# An antibody Fv against an acylphosphatase, change by change

Our starting design was an antibody Fv, a heavy-chain (HC) and a light-chain (LC) variable domain, set against an acylphosphatase from an unclassified Minwuia.

Target: MTSEPSDLSALHVVFHGRVQGVWFRGFTCRNAAELGVTGWVRNRLDGTVEAQMVGEGRQINELLRRCRKGPPAAKVEQAIGQPGPLPDPLPTGFRQRDTI

Starting design: VH: QVQLQQSGAELVRAGSSVKMSCKASGYTFNHGDMNWVKQRPGQGLEWIGYIFTYVGKISYNEKFKGKTTLTVDRSSSTAYMQLRSLTSEDAAVYFCARDVFILSPDDVIYDGSWGQGTTLTVSS VL: DIQMTQTTSSLSASLGDRVTISCRASQDIGNGLNWYQQKPDGTVKLLIYYTDIQGSGVPSRFSGSGSGTDYSLTISNLEHEDIATYFCQQWRNNPSTFGGGTKLEIK

Structure prediction before any mutation:
Amino acid sequence: MTSEPSDLSALHVVFHGRVQGVWFRGFTCRNAAELGVTGWVRNRLDGTVEAQMVGEGRQINELLRRCRKGPPAAKVEQAIGQPGPLPDPLPTGFRQRDTI
Amino acid sequence: QVQLQQSGAELVRAGSSVKMSCKASGYTFNHGDMNWVKQRPGQGLEWIGYIFTYVGKISYNEKFKGKTTLTVDRSSSTAYMQLRSLTSEDAAVYFCARDVFILSPDDVIYDGSWGQGTTLTVSS
Amino acid sequence: DIQMTQTTSSLSASLGDRVTISCRASQDIGNGLNWYQQKPDGTVKLLIYYTDIQGSGVPSRFSGSGSGTDYSLTISNLEHEDIATYFCQQWRNNPSTFGGGTKLEIK
């Protein structure tokens, strides 16, 4: 599902808790694809998971709700997201990126 | 919800520095993410910058780069803004403001709370 | 920088009226627009984020709309407590910028 550029927002979010080694990134990618949210997700060396989500606000909110619950093995203790500028170029899918 | 308590009014001599604080309280556990905004009398609002410490991101309005330093003490849930080399142009009310999404168990909560403002007066 | 323009600097209306406050961006800002209310005592409250989503505890008589470069805040059934200055803000690009404000008075 593709949104018009004038309806898009971007959110930079960090998930805390048991979020690495529990298929959280794969879960996020699948749910993002289902909701039409583009962007990326990656592990960080500090144990958190970082994502950029691009989509309509309601789609981003639903993705966040799904990620807050997470896959069965995950335990999201806290997540915080900051709105920010749209990436250039706009992402065309939702992908895992390398750990940093 | 989240409440932002800013430090009290300041009267500071031109040429010196001032450091003001903004303490977050409420149900949020991430306490360091903060925007700062300047309002001069009879003028609009100017965004100074934000700090998002989880990814090491500090972003300044170029106009305020070199004038301001943003920091956070996450253990006390307090954000700080330091203004240096004060002039009469720095006299204003300064607000801290949140602009973040916080996830509760069943909902996404947008925290757009503002502090009460800190009035800065600069004397010659 | 993205310039945010509120061409109406002050607006006078009666209790119970519906008013619309406009905000125009110098370029497309997507959904990255917030509306704020600043009361006469200087306190600021978020009303609307993502263009049309109400902040926590905000009465339903406040609504937002718009896309691209043209955005509006609508206040229905004006009440005396609505005396304030209303600002839009874009957060799509650095630096984030505010409109000049629209002061609402009740006659």

Numbering runs sequentially along each chain, and residues without HC or LC belong to the target. All structures, and all verdicts on binding, were computed rather than measured.

The third HC loop lay along a target strand, pairing backbones with Ala79 and Gly81, and reached the helix bearing Leu64, Arg65 and Arg68. The second HC loop covered the sheet around His12 and Val14. The LC met Ser6 through Ser9, Arg58, and the stretch from Pro83 to Leu86. Each new design was compared with the best so far, which we'll call the reference.

## 1. HC Asn30Gln and HC Val108Gly

HC Asn30 had no regular partner, while HC Val108 rested against Asn61, Leu64 and Arg65. Predicted affinity was severely compromised, and no reliable binding geometry emerged. Glycine probably left the helix uncovered and loosened the loop, though neither change was tried alone.

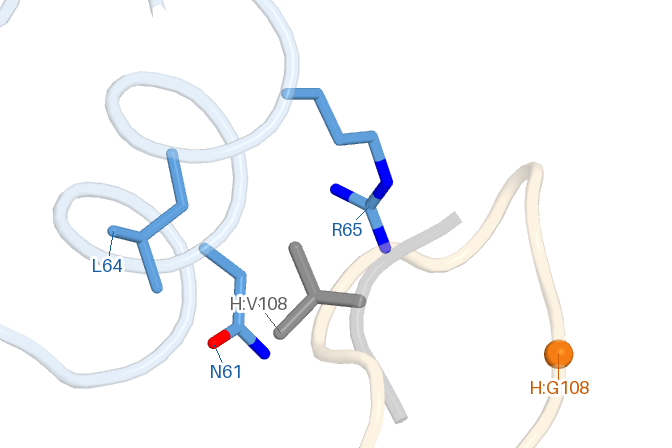
HC Val108Gly on the earlier pose near Asn61, Leu64 and Arg65, with the old side chain gray, the new orange and target residues blue. The close-ups each come from a single predicted structure, whose polar contacts are dashed; some don't hold up in repeat predictions, and the text doesn't count them.

## 2. HC Phe101Leu, LC Gly32Asn and LC Trp91Tyr

HC Phe101 lay against Leu11, Gly81 and Pro83, LC Gly32 grazed Ser9, and LC Trp91 covered Pro83 and Gly84. This design was predicted to far outperform the reference, and replaced it.

HC Leu101 kept only the backbone bond to Gly81, and LC Tyr91 still met Pro83. LC Asn32 hydrogen-bonded to Ser9 and the Leu8 backbone, which LC Arg92 now reached too. Anchoring that segment may have helped, but the three changes share the credit.

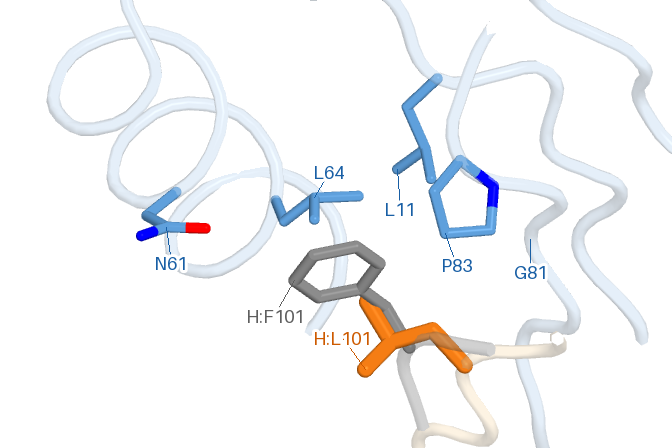
HC Phe101Leu with Leu11, Asn61, Leu64, Gly81 and Pro83.

## 3. LC Asn31Asp and LC Tyr50Asp

Both original residues brushed Asp7, and LC Tyr50 also skimmed Ser9 and Gly57. Computed affinity fell sharply, and the complex could not be modelled with confidence. Two new carboxylates beside Asp7 plausibly repelled it.

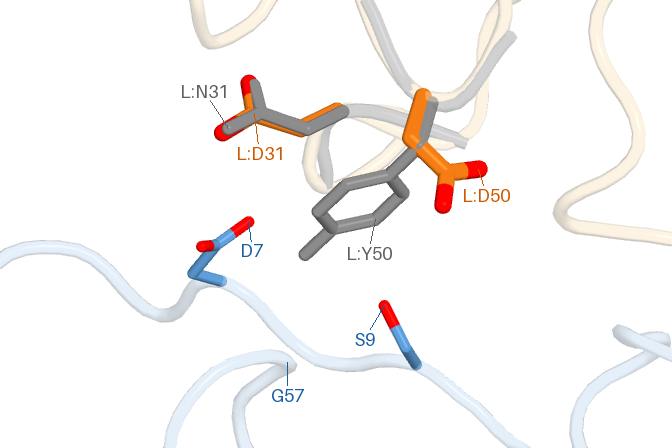
LC Tyr50Asp and LC Asn31Asp on the earlier pose near Asp7, Ser9 and Gly57.

## 4. HC Asp99Gln

HC Asp99 sat at the margins of Gln82 and Pro83. Glutamine was expected to make binding tighter, and this design became the reference.

The backbone of HC Gln99 hydrogen-bonded to Gln82, while HC Phe29 and HC Tyr54 settled against Ile80 as other residues left it. Shedding a charge with no partner on the target may have helped the loops seat.

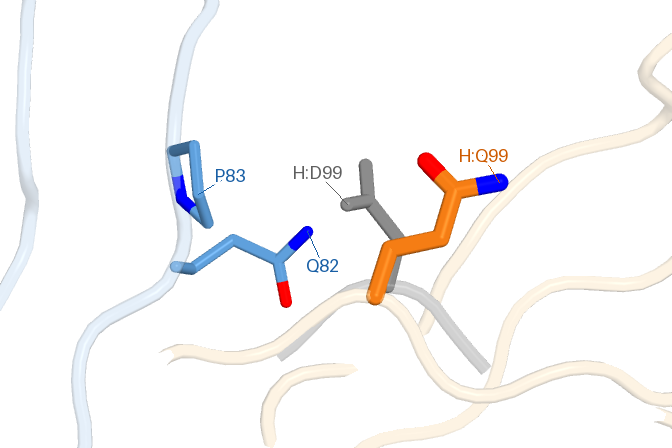
HC Asp99Gln with Gln82 and Pro83.

## 5. HC Asp106Glu

HC Asp106 only just reached Arg68. Predicted affinity was essentially unaltered, so the reference stayed. The longer glutamate found no lasting partner, suggesting that this position contributed little.

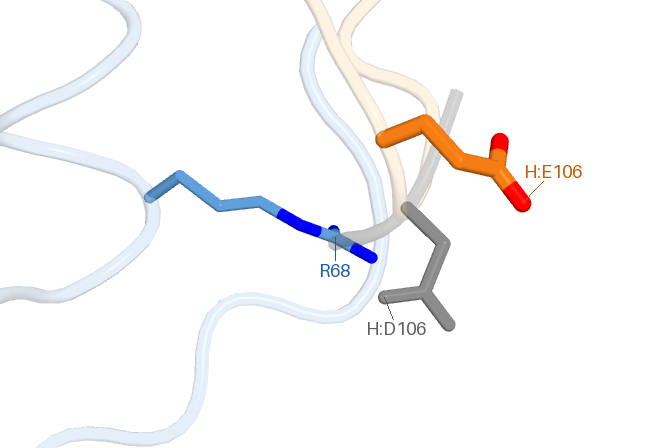
HC Asp106Glu with Arg68.

## 6. HC Leu103Gln

HC Leu103 nestled among Leu64, Arg68 and Ala79, pairing backbones with the last. The design roughly matched the reference in predicted binding and was set aside.

Glutamine kept those contacts and added a hydrogen bond to the Leu64 backbone, while HC Ser104 lost its bond to Arg68. Filling the space apparently mattered more than being hydrophobic.

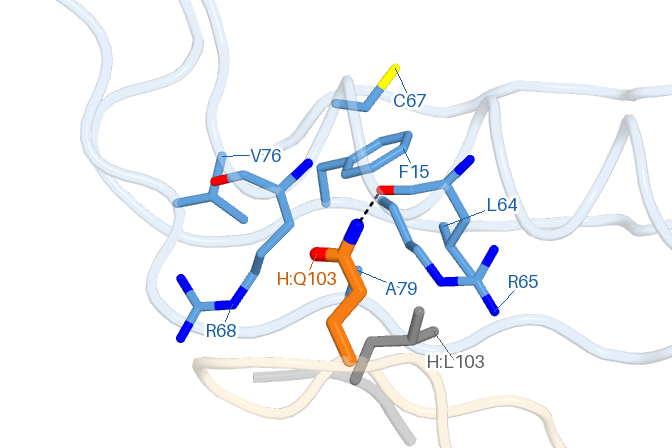
HC Leu103Gln with Leu64, Arg68, Ala79 and their neighbours.

## 7. HC Phe29Leu, HC Tyr54Trp and LC Arg92Glu

HC Phe29 touched Gln78 and Ile80, and HC Tyr54 lay over Val14, His16 and Ile80. LC Arg92 held Leu86 and hydrogen-bonded to the Leu8 backbone. Modelled affinity dropped far below that of the reference.

HC Leu29 lost its contacts, HC Trp54 let go of Ile80, and LC Glu92 kept Leu86 but lost Leu8. Any of these losses could have contributed.

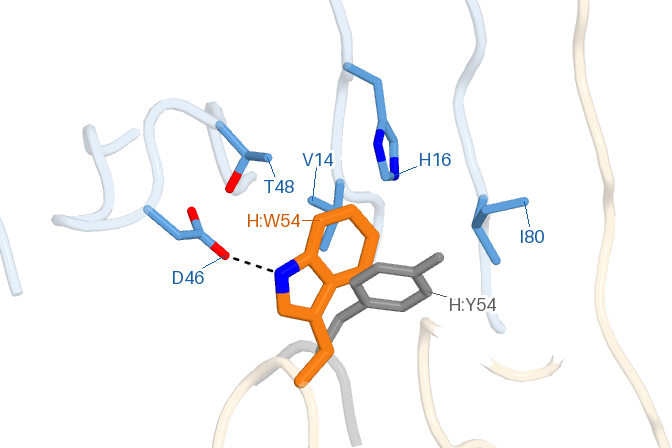
HC Tyr54Trp with Val14, His16, Asp46, Thr48 and Ile80.

## 8. LC Asn93Pro

LC Asn93 made only glancing contact with Pro85. Proline was expected to make binding much weaker, and left no trustworthy model of the complex. Its ring restricts the backbone, and may have distorted the loop where neighbouring LC Arg92 paired with Leu86.

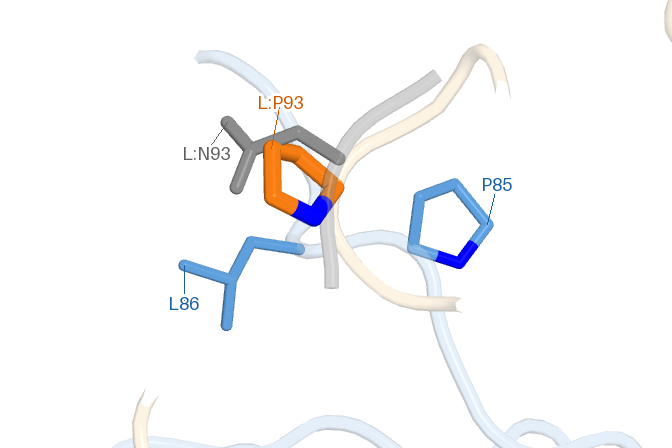
LC Asn93Pro on the earlier pose near Pro85 and Leu86.

## 9. LC Arg92Asn

Here LC Arg92, which spanned Leu86 and the Leu8 backbone, was changed alone. Predicted affinity was badly compromised.

Asparagine preserved the contacts with Leu86 but lost the bond to Leu8, just as glutamate had. Arginine's long, positively charged hydrogen-bond donor seemed to be what this site needed.

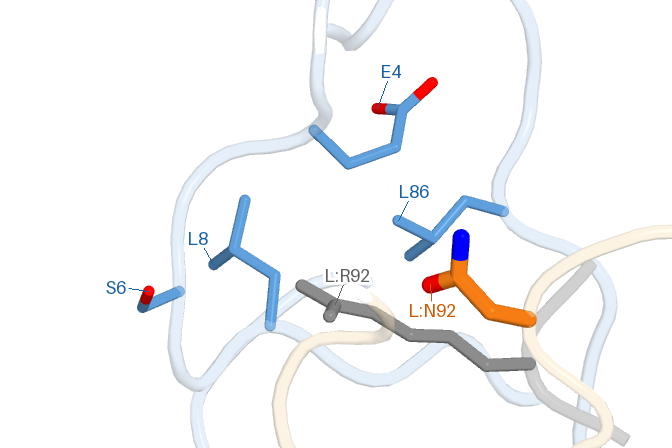
LC Arg92Asn with Glu4, Ser6, Leu8 and Leu86.

## 10. HC Asn35Ser, LC Gly30Asn and LC Tyr50Ser

HC Asn35 grazed Gln82, LC Gly30 skirted Ser6 through Ser9, and LC Tyr50 hydrogen-bonded to Asp7. The reference remained by far the better predicted binder.

LC Asn30 hydrogen-bonded to Ser9 and the backbones of Asp7 and Leu8, but neither serine found a partner. The Fv shifted, and HC Tyr50 and HC Phe52 came off Gln82. New bonds in one place may have cost the fit elsewhere.

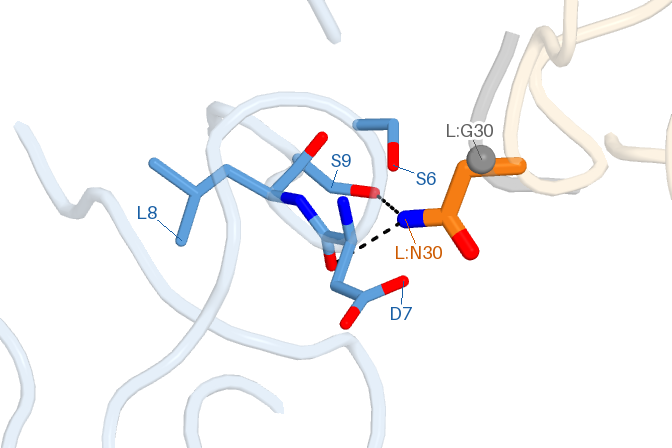
LC Gly30Asn with Ser6, Asp7, Leu8 and Ser9.

## 11. HC Leu101Met

HC Leu101 held Gly81 through its backbone. With methionine, computed affinity stayed about level, and the reference stood. The same bond persisted, as one might expect of a main-chain contact when the side chains are similar in size.

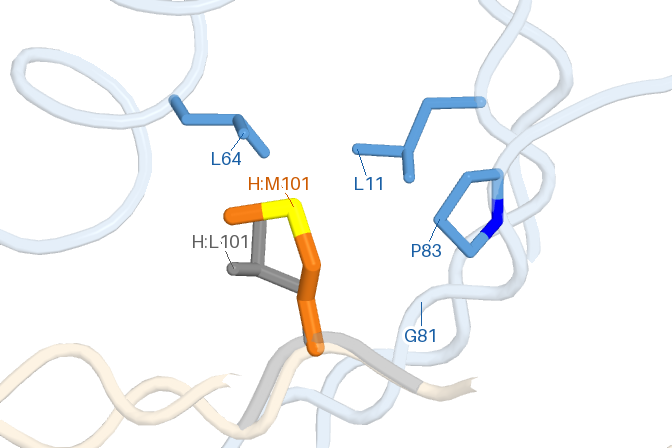
HC Leu101Met with Leu11, Leu64, Gly81 and Pro83.

## 12. HC Phe29Trp, HC Leu103Glu and HC Ser104Arg

HC Phe29 met Gln78 and Ile80, HC Leu103 sat among Leu64, Arg68 and Ala79, and the HC Ser104 backbone bonded to Arg68. These changes were expected to make little difference to binding, and were not kept.

HC Trp29 and HC Glu103 retained their predecessors' contacts, while HC Arg104 merely brushed Arg68. HC position 103 again appeared to accept a polar side chain, although offsetting effects were possible.

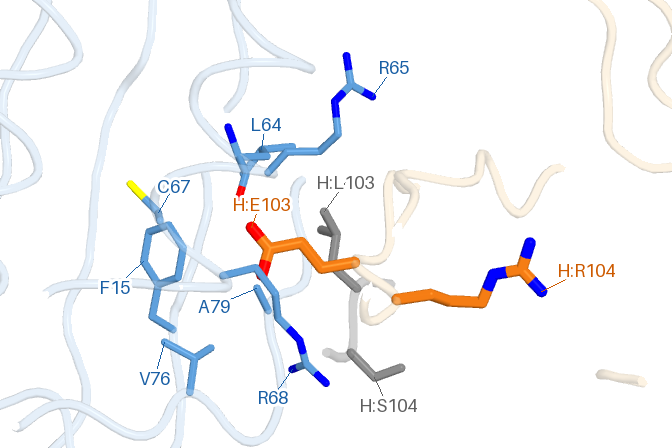
HC Leu103Glu and HC Ser104Arg with Leu64, Arg68, Ala79 and their neighbours.

## 13. HC Val55Ala, HC Leu101Ile and LC Asp28Glu

HC Val55 fitted against His12, Arg44 and Glu50, HC Leu101 paired with Gly81, and LC Asp28 lay lightly on Pro5 and Ser6. Predicted affinity was heavily compromised.

HC Ile101 kept its backbone bond and gained Leu11 and Pro83, and LC Glu28 still grazed Ser6. But HC Ala55 scarcely reached Arg44, and LC Asn32 lost its bond to Leu8. The gap left by valine was a plausible culprit, though not an isolated one.

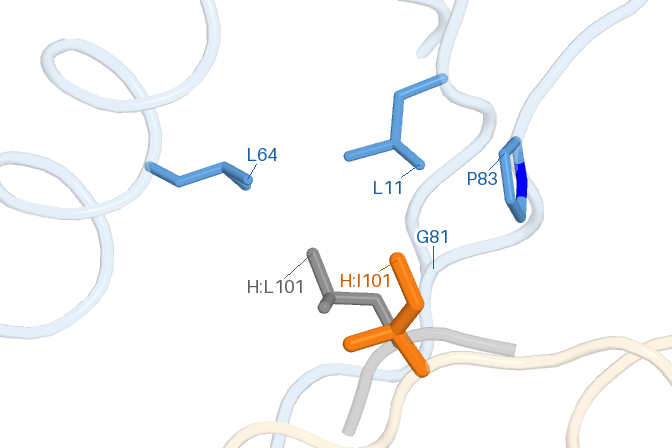
HC Leu101Ile with Leu11, Leu64, Gly81 and Pro83.

## 14. LC Asn31Lys and LC Asn94Lys

LC Asn31 hovered near Asp7, and LC Asn94 leaned on Pro85. This design was predicted to outperform the reference, and took its place.

LC Lys31 formed a salt bridge with Asp7, while LC Lys94 stayed on Pro85. The charge pairing would fit the poor showing of aspartates in design 3, though neither lysine was tested separately.

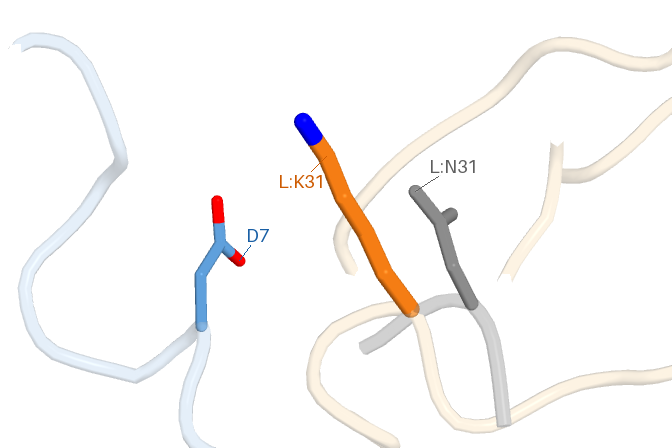
LC Asn31Lys with Asp7.

## 15. LC Asp28Ser

In the new reference, LC Asp28 hydrogen-bonded to Ser6. With serine, modelled affinity decreased, so the change was dropped.

LC Ser28 made only faint contact with Ser6, and HC Leu101 slipped off Leu11 and Leu64. The shorter, neutral side chain was probably a poorer acceptor for the Ser6 hydroxyl.

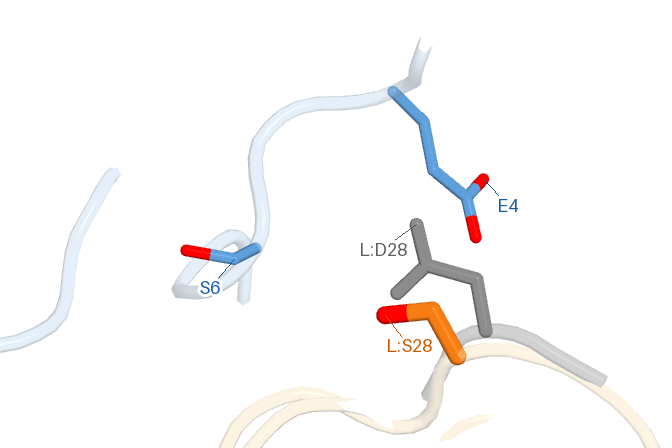
LC Asp28Ser with Glu4 and Ser6.

## What this target wanted

Design 14 was the best overall, predicted to bind far better than the start. It carried HC Asp99Gln and HC Phe101Leu, with LC Asn31Lys, LC Gly32Asn, LC Trp91Tyr and LC Asn94Lys.

Final design: VH: QVQLQQSGAELVRAGSSVKMSCKASGYTFNHGDMNWVKQRPGQGLEWIGYIFTYVGKISYNEKFKGKTTLTVDRSSSTAYMQLRSLTSEDAAVYFCARQVLILSPDDVIYDGSWGQGTTLTVSS VL: DIQMTQTTSSLSASLGDRVTISCRASQDIGKNLNWYQQKPDGTVKLLIYYTDIQGSGVPSRFSGSGSGTDYSLTISNLEHEDIATYFCQQYRNKPSTFGGGTKLEIK

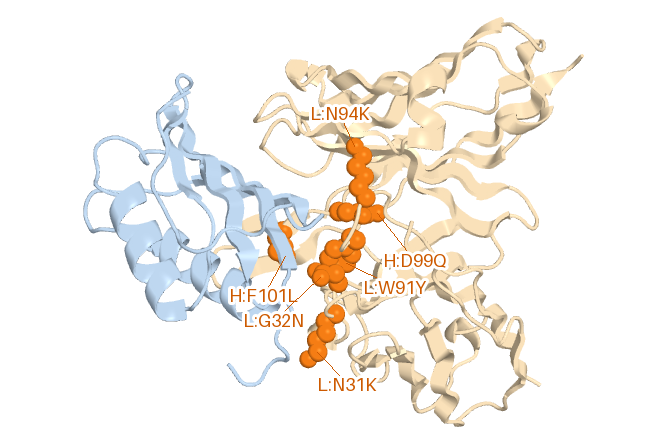
The final complex, target pale blue and binder pale orange, with side chains changed from the start as orange spheres.

The predictions favored a third HC loop paired with the Gly81 strand, with leucine or methionine at HC 101 and glutamine over aspartate at HC 99. HC Val108 covered the helix, and HC Asp107 bridged to Arg65. Aromatics at HC 29, 52 and 54 surrounded Ile80, and HC Val55 filled the patch by His12. HC 103 and 106 tolerated the substitutions tried.

On the LC, the predictions favored polar partners for the target's N-terminal segment: aspartate at LC 28 for Ser6, lysine at LC 31 for Asp7, and asparagine at LC 32 for Leu8 and Ser9. LC Tyr50 lay by Gly57, and LC Asp52 paired with Arg58. Arginine was preferred at LC 92 beside Leu86, although its bond to Leu8 was not evident in the final model.

The models argued against proline at LC 93 and shorter side chains at LC 92 or LC 28. With less certainty, since these changes came in groups, they also disfavored new acids facing Asp7 and trimming HC Val55, HC Val108 or LC Tyr50.